# Mutational analysis of a nanobody designed against a Pseudomonadota transcriptional regulator

Target, a transcriptional regulator from Pseudomonadota: MRHQTIDEVATVSFLKRLFGGGGGGAAKQAAAVEYKGFSIRPDPFPSGNQFQTAGVIEKEIGGEPKVHRFIRADRHGTREDAENFAIEKGKQIIDEQGDRLFG

Starting nanobody, numbered sequentially along the chain: QVQLVESGGGLVQAGGSLRLSCAASGRITSNYSMGWFRQAQGKEREFVATIEWSTGRTYYTNSVKGRFTISRDDATNTVYLQMNSLKPEDTAIYYCAAGRLTYDGGGLPDSIFDYWGQGTQVTVSS

Co-folded model of the target and the binder:
């Protein structure tokens, strides 16, 4: 097995990084936003001189952490703008799909 | 668990065509995207094409637009990459990938995808 893309292990490790490491720290990290029982974490990345919109939607279902990633083509001049836009898009995805997002 | 098996690679003359297939065993749902990446010797793995399972929407890296077409068959959980007008620069190992992802363009890091095939070699001779 060259790469183990085990959903369970990757999902648990990701959630620990999201919730366990940095929630109250001094370093500025993208804050997760709670929405209709989901957690949305903006995660834009540099693209040229701008930031491309991206984020992660999470929810615990049946004791299992579930994760969905989204990337949009939209780019913004500041990281803060990209983060705000990612939250808006995350809410839109949740409104459209709900729990089916993980299913 | 999703397992991906690529096929259809081989040796072809420049200007020729190949069709790659990637069969997914396991559950593929409407929230998945599947796609192709490639890695030439000595280079980083790069995005080639993706298809969003629920919508059929496709995206391509600029160097393959107009030459490559990605498509899917829902009944068999299979993704295809039709590669036309092949160039020596297309020589690479082609990898199928799948993950729970909503994507509508721009950069696409390979770290997003959860499942990967073992790869199939495409060699384009001049």
């Amino acid at each position: 097995m060259r790469h183990q893309t085990i959903d369970e292990v990757a999902t648990v490790s990701f959630l620990k990084r999201l919730f366990g490491g940095g929630g109250g720290g001094a370093a500025k990290q993208a804050a997760a936003v709670e929405y209709k029982g989901f957690s949305i974490r903006p995660d834009p990345f540099p693209s040229g001189n701008q930031f491309q919109t991206a984020g992660v939607i999470e929810k615990e279902i049946g004791g299992e952490p579930k994760v969905h990633r989204f990337i949009r083509a939209d780019r913004h001049g500041t990281r803060e703008d990209a983060e705000n836009f990612a939250i808006e898009k995350g809410k839109q995805i949740i409104d459209e799909q709900g729990d089916r997002l993980f299913g | 668990q999703v397992q991906l098996v690529e096929s259809g690679g081989g040796l072809v003359q420049a200007g020729g065509s190949l069709r790659l297939s990637c069969a997914a065993s396991g559950r593929i749902t409407s929230n998945y995207s599947m796609g192709w990446f490639r890695q030439a010797q000595g280079k980083e793995r790069e995005f080639v094409a993706t298809i969003e399972w629920s919508t059929g929407r496709t995206y391509y890296t600029n160097s393959v637009k107009g030459r490559f077409t990605i498509s899917r068959d829902d009944a068999t959980n299979t993704v295809y990459l039709q590669m036309n007008s092949l160039k020596p620069e297309d020589t690479a190992i082609y990898y199928c990938a799948a993950g729970r992802l909503t994507y509508d363009g721009g950069g696409l890091p390979d770290s997003i995808f959860d499942y990967w095939g073992q790869g199939t070699q495409v060699t384009v001779s001049s």

All structures and binding outcomes are predictions from modeled target–binder complexes, not measurements.

## 1. Arg27Ser and Thr29Ile

With Arg27Ser and Thr29Ile in CDR1, the design underperforms the starting nanobody in silico. Binder Arg27 originally has no stable target contact, while Thr29 rests against the target's terminal Gly103. The mutant cannot be placed reliably on the target. Isoleucine may be too bulky or nonpolar for the chain end, but the two mutations are not tested separately.

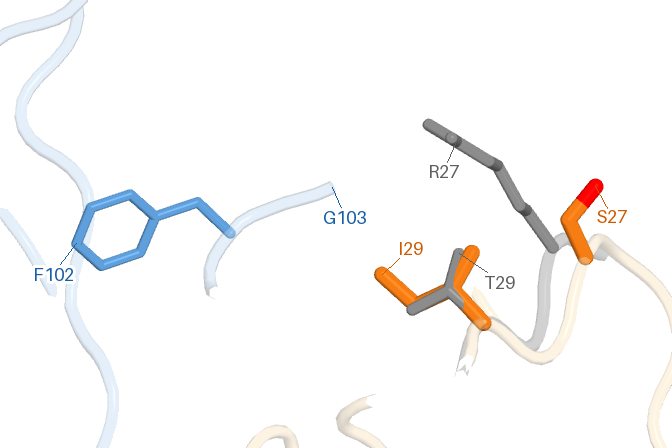
Arg27Ser and Thr29Ile are overlaid on the earlier pose with target Phe102 and Gly103, with old side chains gray, new ones orange and target residues blue. Each close-up shows one of several predicted models, with close polar atoms joined by dashes; a bond that most other predictions lack is treated as absent in the text.

## 2. Thr29Ser and Leu108Val

Pairing Thr29Ser in CDR1 with Leu108Val in CDR3 gives a design inferior to the start by the score. The mutations trim binder side chains that respectively lie against target Gly103 and graze target Ile71. No dependable binding mode emerges, so neither can be singled out as the cause.

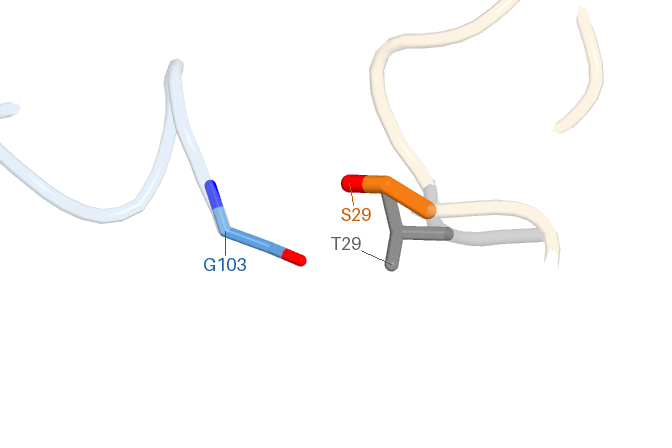
Thr29Ser is overlaid on the earlier pose beside target Gly103.

## 3. Thr29Ser and Ile112Leu

The combination of Thr29Ser and Ile112Leu underperforms the start in silico. In CDR3, Ile112 sits against Arg69 and Ile71 of a target strand. Leucine has the same volume but branches differently, which might disturb this fit, although the uncertain pose and the second mutation leave the cause open.

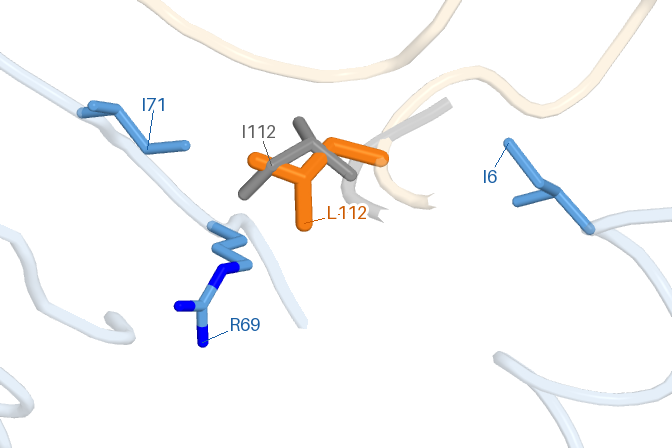
Ile112Leu is shown with target Ile6, Arg69 and Ile71.

## 4. Arg27Thr and Leu101Asp

Arg27Thr together with Leu101Asp is inferior to the start by the score. Binder Leu101, in CDR3, originally lies across target Arg69, Phe70 and Ile71, and the mutant has no well-defined placement. Aspartate could in principle pair with the arginine, but the loss of nonpolar surface may matter more. A contribution from Arg27Thr cannot be excluded.

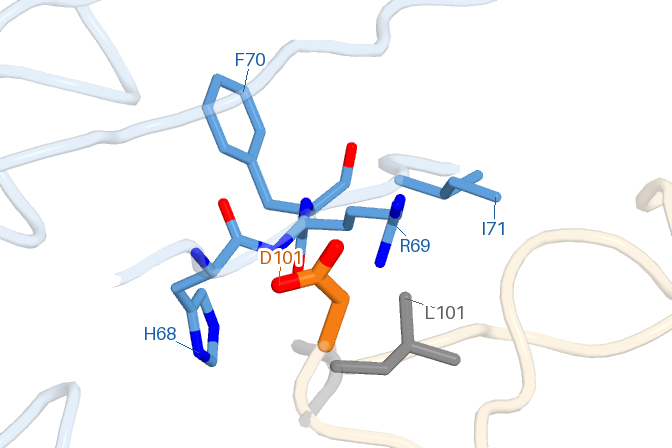
Leu101Asp is overlaid on the earlier pose along target His68 to Ile71.

## 5. Thr102Gly

The single mutation Thr102Gly underperforms the start in silico. Binder Thr102 pairs its backbone with those of target Arg69 and Ile71, hydrogen-bonds to His68 and contacts Phe70. With glycine, the complex is no longer modeled with confidence. The β-branched threonine probably both supplies side-chain contacts and keeps CDR3 extended for strand pairing.

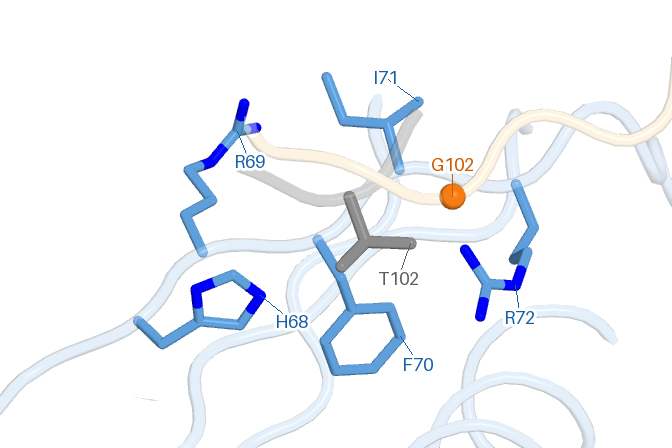
Thr102Gly is shown against target His68 to Arg72.

## 6. Asp104Pro

Asp104Pro makes the design inferior to the start by the score. Binder Asp104 forms a backbone hydrogen bond with target Ile71, lies against Arg72 and bonds to the backbone of Ala73, despite the like charge of nearby Asp74. The mutant's placement is unresolved. Proline removes the carboxylate and the backbone NH and constrains the chain, any of which could disrupt this pairing.

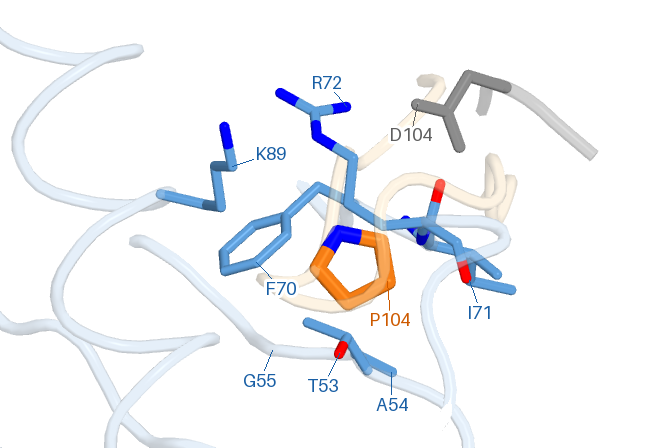
Asp104Pro is overlaid on the earlier pose near target Phe70, Ile71 and Arg72.

## 7. Gly106Trp

A design carrying Gly106Trp underperforms the start in silico. Binder Gly106 only brushes target Gln52, Ala73 and Arg75. Tryptophan offers far more surface but yields no trustworthy pose, suggesting that this part of CDR3 lacks room or needs glycine's backbone freedom.

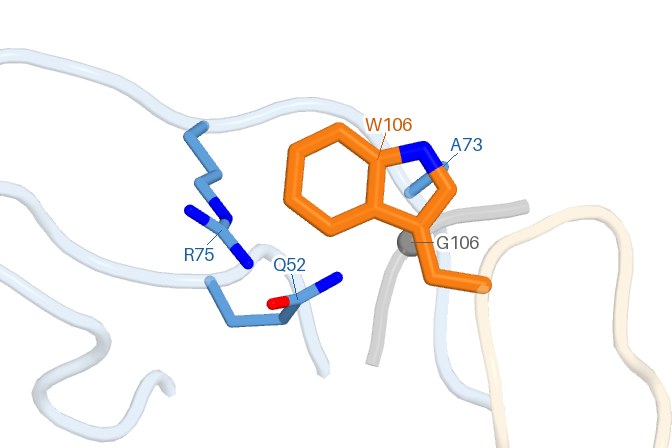
Gly106Trp is shown with target Gln52, Ala73 and Arg75.

## 8. Asp104Gly

With Asp104Gly, the design is inferior to the start by the score. Glycine removes the possible repulsion from target Asp74 and could still form the backbone bond to target Ile71, yet the binding mode becomes uncertain. Together with the proline result, this implies that aspartate's side chain or conformational preference matters in the starting design.

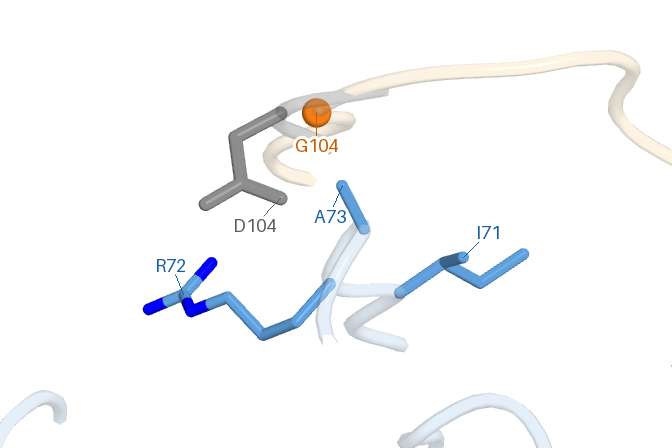
Asp104Gly is overlaid on the earlier pose beside target Ile71, Arg72 and Ala73.

## 9. Gly105Leu

Gly105Leu underperforms in silico against the starting nanobody, still the best design so far. The backbone of binder Gly105 hydrogen-bonds to target Gln52, whereas the leucine mutant finds no convincing position on the target. A large side chain may prevent the loop from turning as that bond requires.

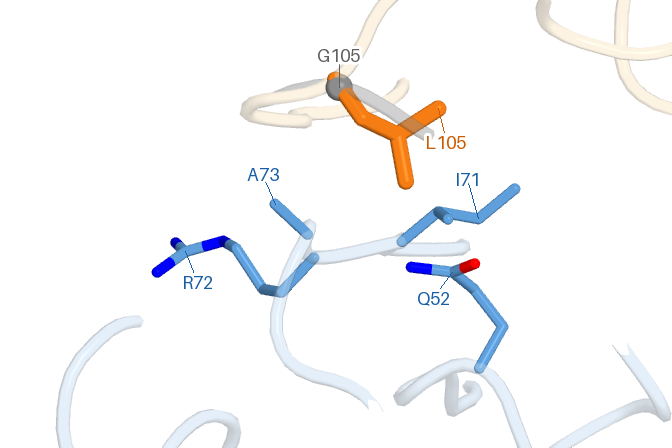
Gly105Leu is shown with target Gln52, Ile71, Arg72 and Ala73.

## 10. Gly107Tyr and Asp114Thr

With Gly107Tyr and Asp114Thr in CDR3, the design outperforms the start in silico, and both mutations are carried forward. Binder Tyr107 keeps glycine's backbone hydrogen bond to target Gln52 and adds packing against target Phe45. Binder Thr114 gives up the salt bridge to target Arg69 and has no persistent contact here.

Elsewhere, binder Leu101 loses contact with target Ile71, while binder Arg100 settles against target His68 and approaches the like charge of Lys66. The new aromatic packing plausibly outweighs the losses, but neither mutation is tested alone.

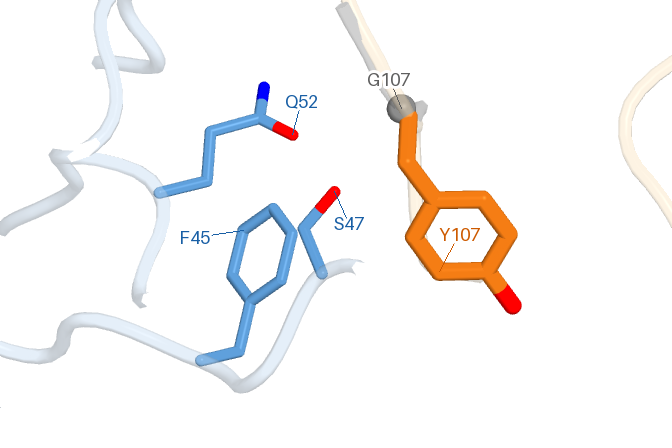
Gly107Tyr is shown with target Phe45, Ser47 and Gln52.

## 11. Thr102Asn

Thr102Asn is far inferior by the score to design 10, the best design so far. There, binder Thr102 bonds to target His68, Arg69 and Ile71 and touches Phe70 and Ile93. Asparagine leaves the pose undetermined. Since it is polar but, like glycine, lacks β-branching and a methyl group, threonine's shape appears to be important.

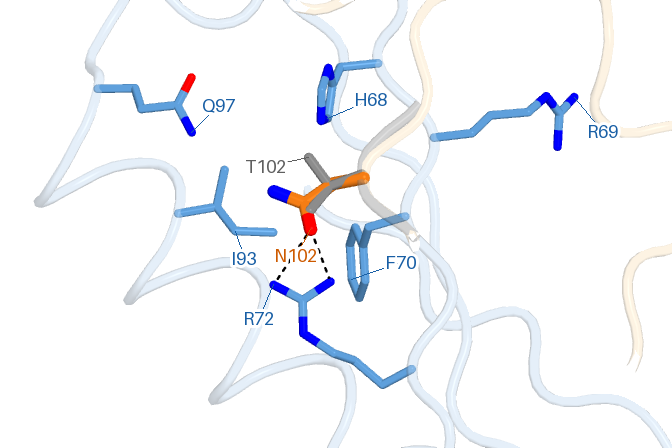
Thr102Asn is shown with target His68, Arg69, Phe70, Ile93 and Gln97.

## 12. Leu101Phe and Pro109Ser

The pair Leu101Phe and Pro109Ser underperforms design 10 in silico by a wide margin. Beforehand, binder Leu101 contacts target Arg69, and binder Pro109 rests on target Phe45 and Ile71. The mutant complex is too uncertain to assign contacts. Phenylalanine may crowd the strand, serine may loosen the loop and shed nonpolar packing, or both may contribute.

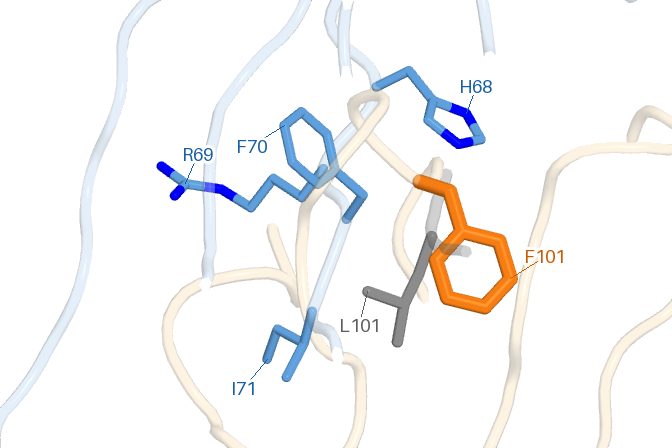
Leu101Phe is overlaid on the earlier pose along target His68 to Ile71.

## 13. Leu101Glu

On its own, Leu101Glu is far inferior to design 10 by the score. Binder Leu101 lies against target Arg69, so a salt bridge might seem attainable, but no reliable complex results. In line with the aspartate design, this suggests that the site favors nonpolar packing along the arginine over an opposite charge.

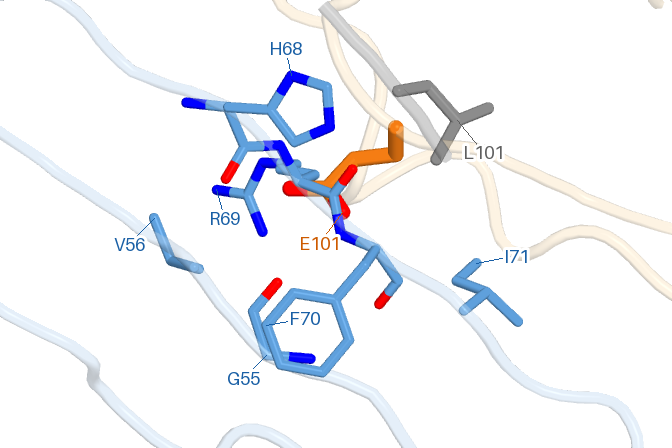
Leu101Glu is overlaid on the earlier pose near target Val56 and His68 to Ile71.

## 14. Leu101Tyr and Ile112Val

Combining Leu101Tyr with Ile112Val gives a design that underperforms design 10 in silico. Both original binder residues touch target Arg69, and Ile112 also meets target Ile71. The new contacts cannot be established. A ring may fit poorly at position 101, and valine may offer too little surface at 112, but the effects are not separable.

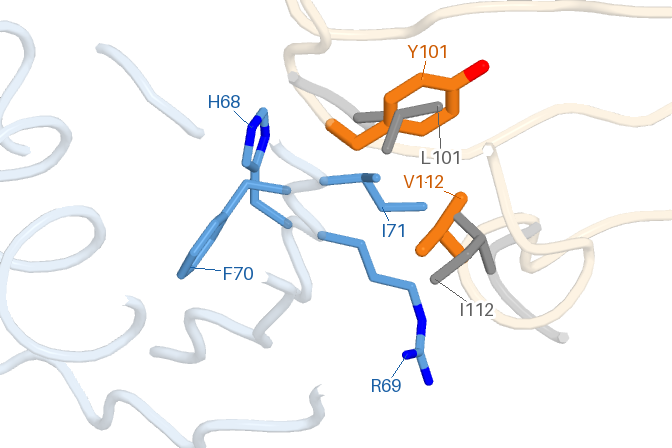
Leu101Tyr and Ile112Val are overlaid on the earlier pose along target His68 to Ile71.

## 15. Ile112Tyr

Ile112Tyr is far superior to design 10 by the score and is carried forward. The pose shifts, with binder Tyr112 retaining isoleucine's contacts with target Arg69 and Ile71, reaching Phe45 and Ala54, and hydrogen-bonding to Asp43. Tyrosine probably suits this site because its ring spans a largely nonpolar patch of the sheet while its hydroxyl can meet a polar partner at the edge.

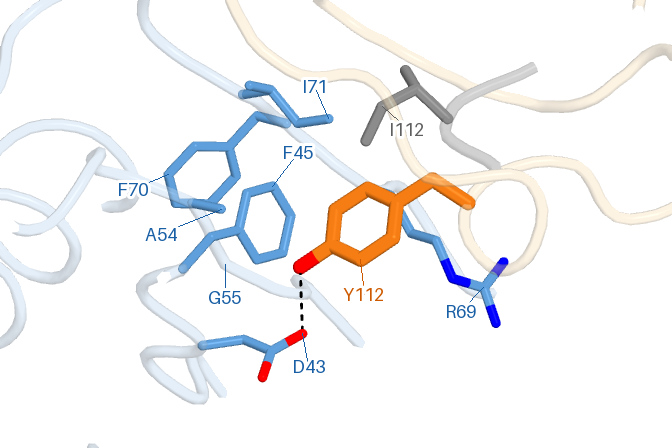
Ile112Tyr is shown with target Asp43, Phe45, Ala54, Arg69 and Ile71.

## 16. Thr29Ser

Introduced alone, Thr29Ser performs about level with design 15 in silico and is not retained. The pose shifts, and binder Ser29 only grazes target Gly103, against which threonine packs. That packing seems to contribute little here, hinting that the partner mutations account for the losses in designs 2 and 3, although the background differs.

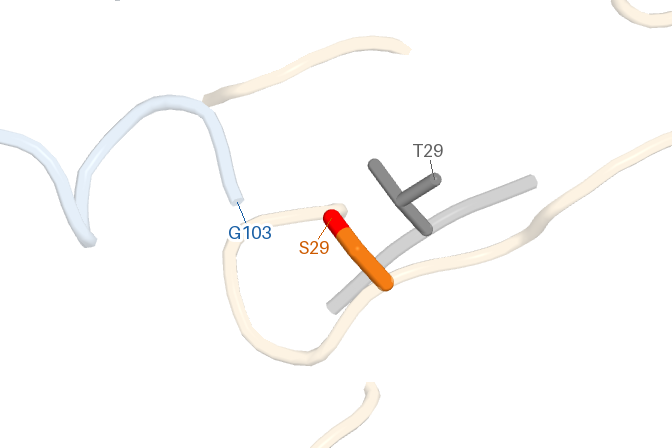
Thr29Ser is shown beside target Gly103.

## 17. Glu52Arg

The CDR2 mutation Glu52Arg outperforms design 15 in silico and joins the best design so far. Neither glutamate nor arginine at this binder position makes a lasting target contact. Elsewhere, binder Thr29 gains a hydrogen bond to the backbone of target Gly103, and binder Asp104 loses its bond to the backbone of target Ala73. These contacts do not clearly explain the gain from the charge reversal.

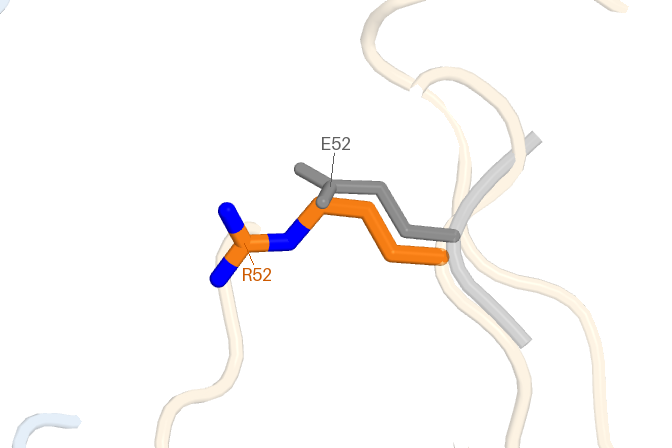
Glu52Arg is shown with no target residue close enough to be drawn.

## 18. Gly105His

Gly105His leaves the design far inferior to design 17 by the score. Binder His105 lies against target Ala73, but glycine's backbone hydrogen bond to target Gln52 is lost. Taken with the leucine result, this suggests that loop geometry here is worth more than added side-chain contact.

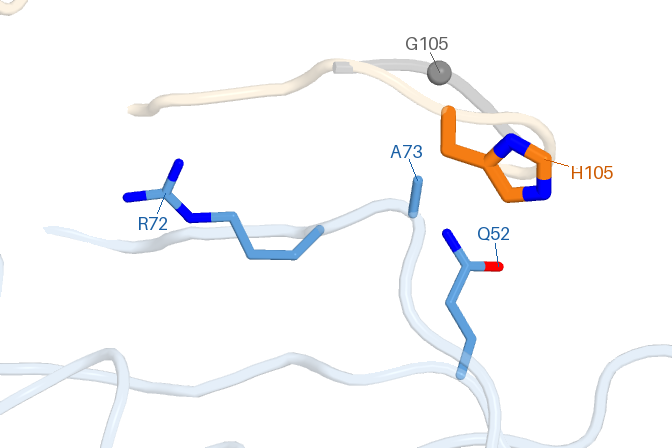
Gly105His is shown with target Gln52, Arg72 and Ala73, with the earlier binder overlaid on the new pose.

## Final design and target preferences

The best design overall is design 17, which carries Glu52Arg, Gly107Tyr, Ile112Tyr and Asp114Thr. It far outperforms the start in silico, and its interface is predicted with confidence.

Final nanobody: QVQLVESGGGLVQAGGSLRLSCAASGRITSNYSMGWFRQAQGKEREFVATIRWSTGRTYYTNSVKGRFTISRDDATNTVYLQMNSLKPEDTAIYYCAAGRLTYDGGYLPDSYFTYWGQGTQVTVSS

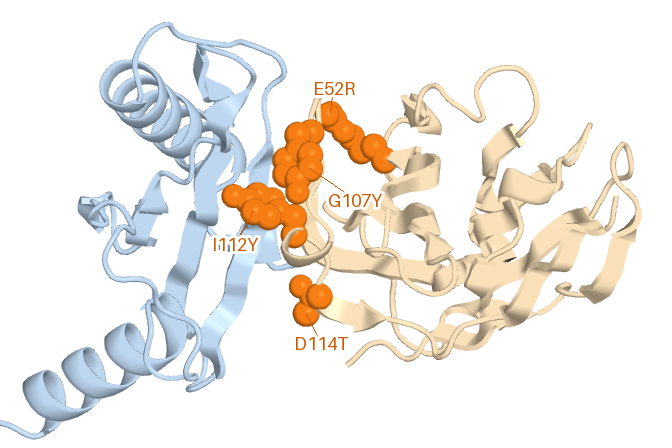
The final complex is shown with the target pale blue, the binder pale orange and the side chains from Glu52Arg, Gly107Tyr, Ile112Tyr and Asp114Thr as orange spheres.

The predictions favor a CDR3 that pairs with the target strand at Arg69 and Ile71 through the backbones of binder Arg100, Thr102 and Asp104, supported by packing from Leu101 and Tyr103. They also favor rings around target Phe45, supplied by binder Tyr107, Pro109 and Tyr112. Tyrosine at 112, which also bonds to target Asp43, gives the clearest gain in predicted binding.

In CDR1, binder Asn31 hydrogen-bonds to the target helix at Gln97, Arg100 and Leu101, while position 29 appears to accept threonine or serine. The starting salt bridge to target Arg69 seems dispensable, and binder Thr114 hydrogen-bonds to that residue in the final model. Arginine is favored over glutamate at binder position 52 for reasons that remain unclear.

On the binder, the predictions disfavor glycine or asparagine at 102, proline or glycine at 104, bulky replacements for Gly105 and Gly106, and an acidic side chain at 101. Aromatic residues at 101, serine at 109 and leucine or valine at 112 also fare poorly, though each is tested only alongside another mutation.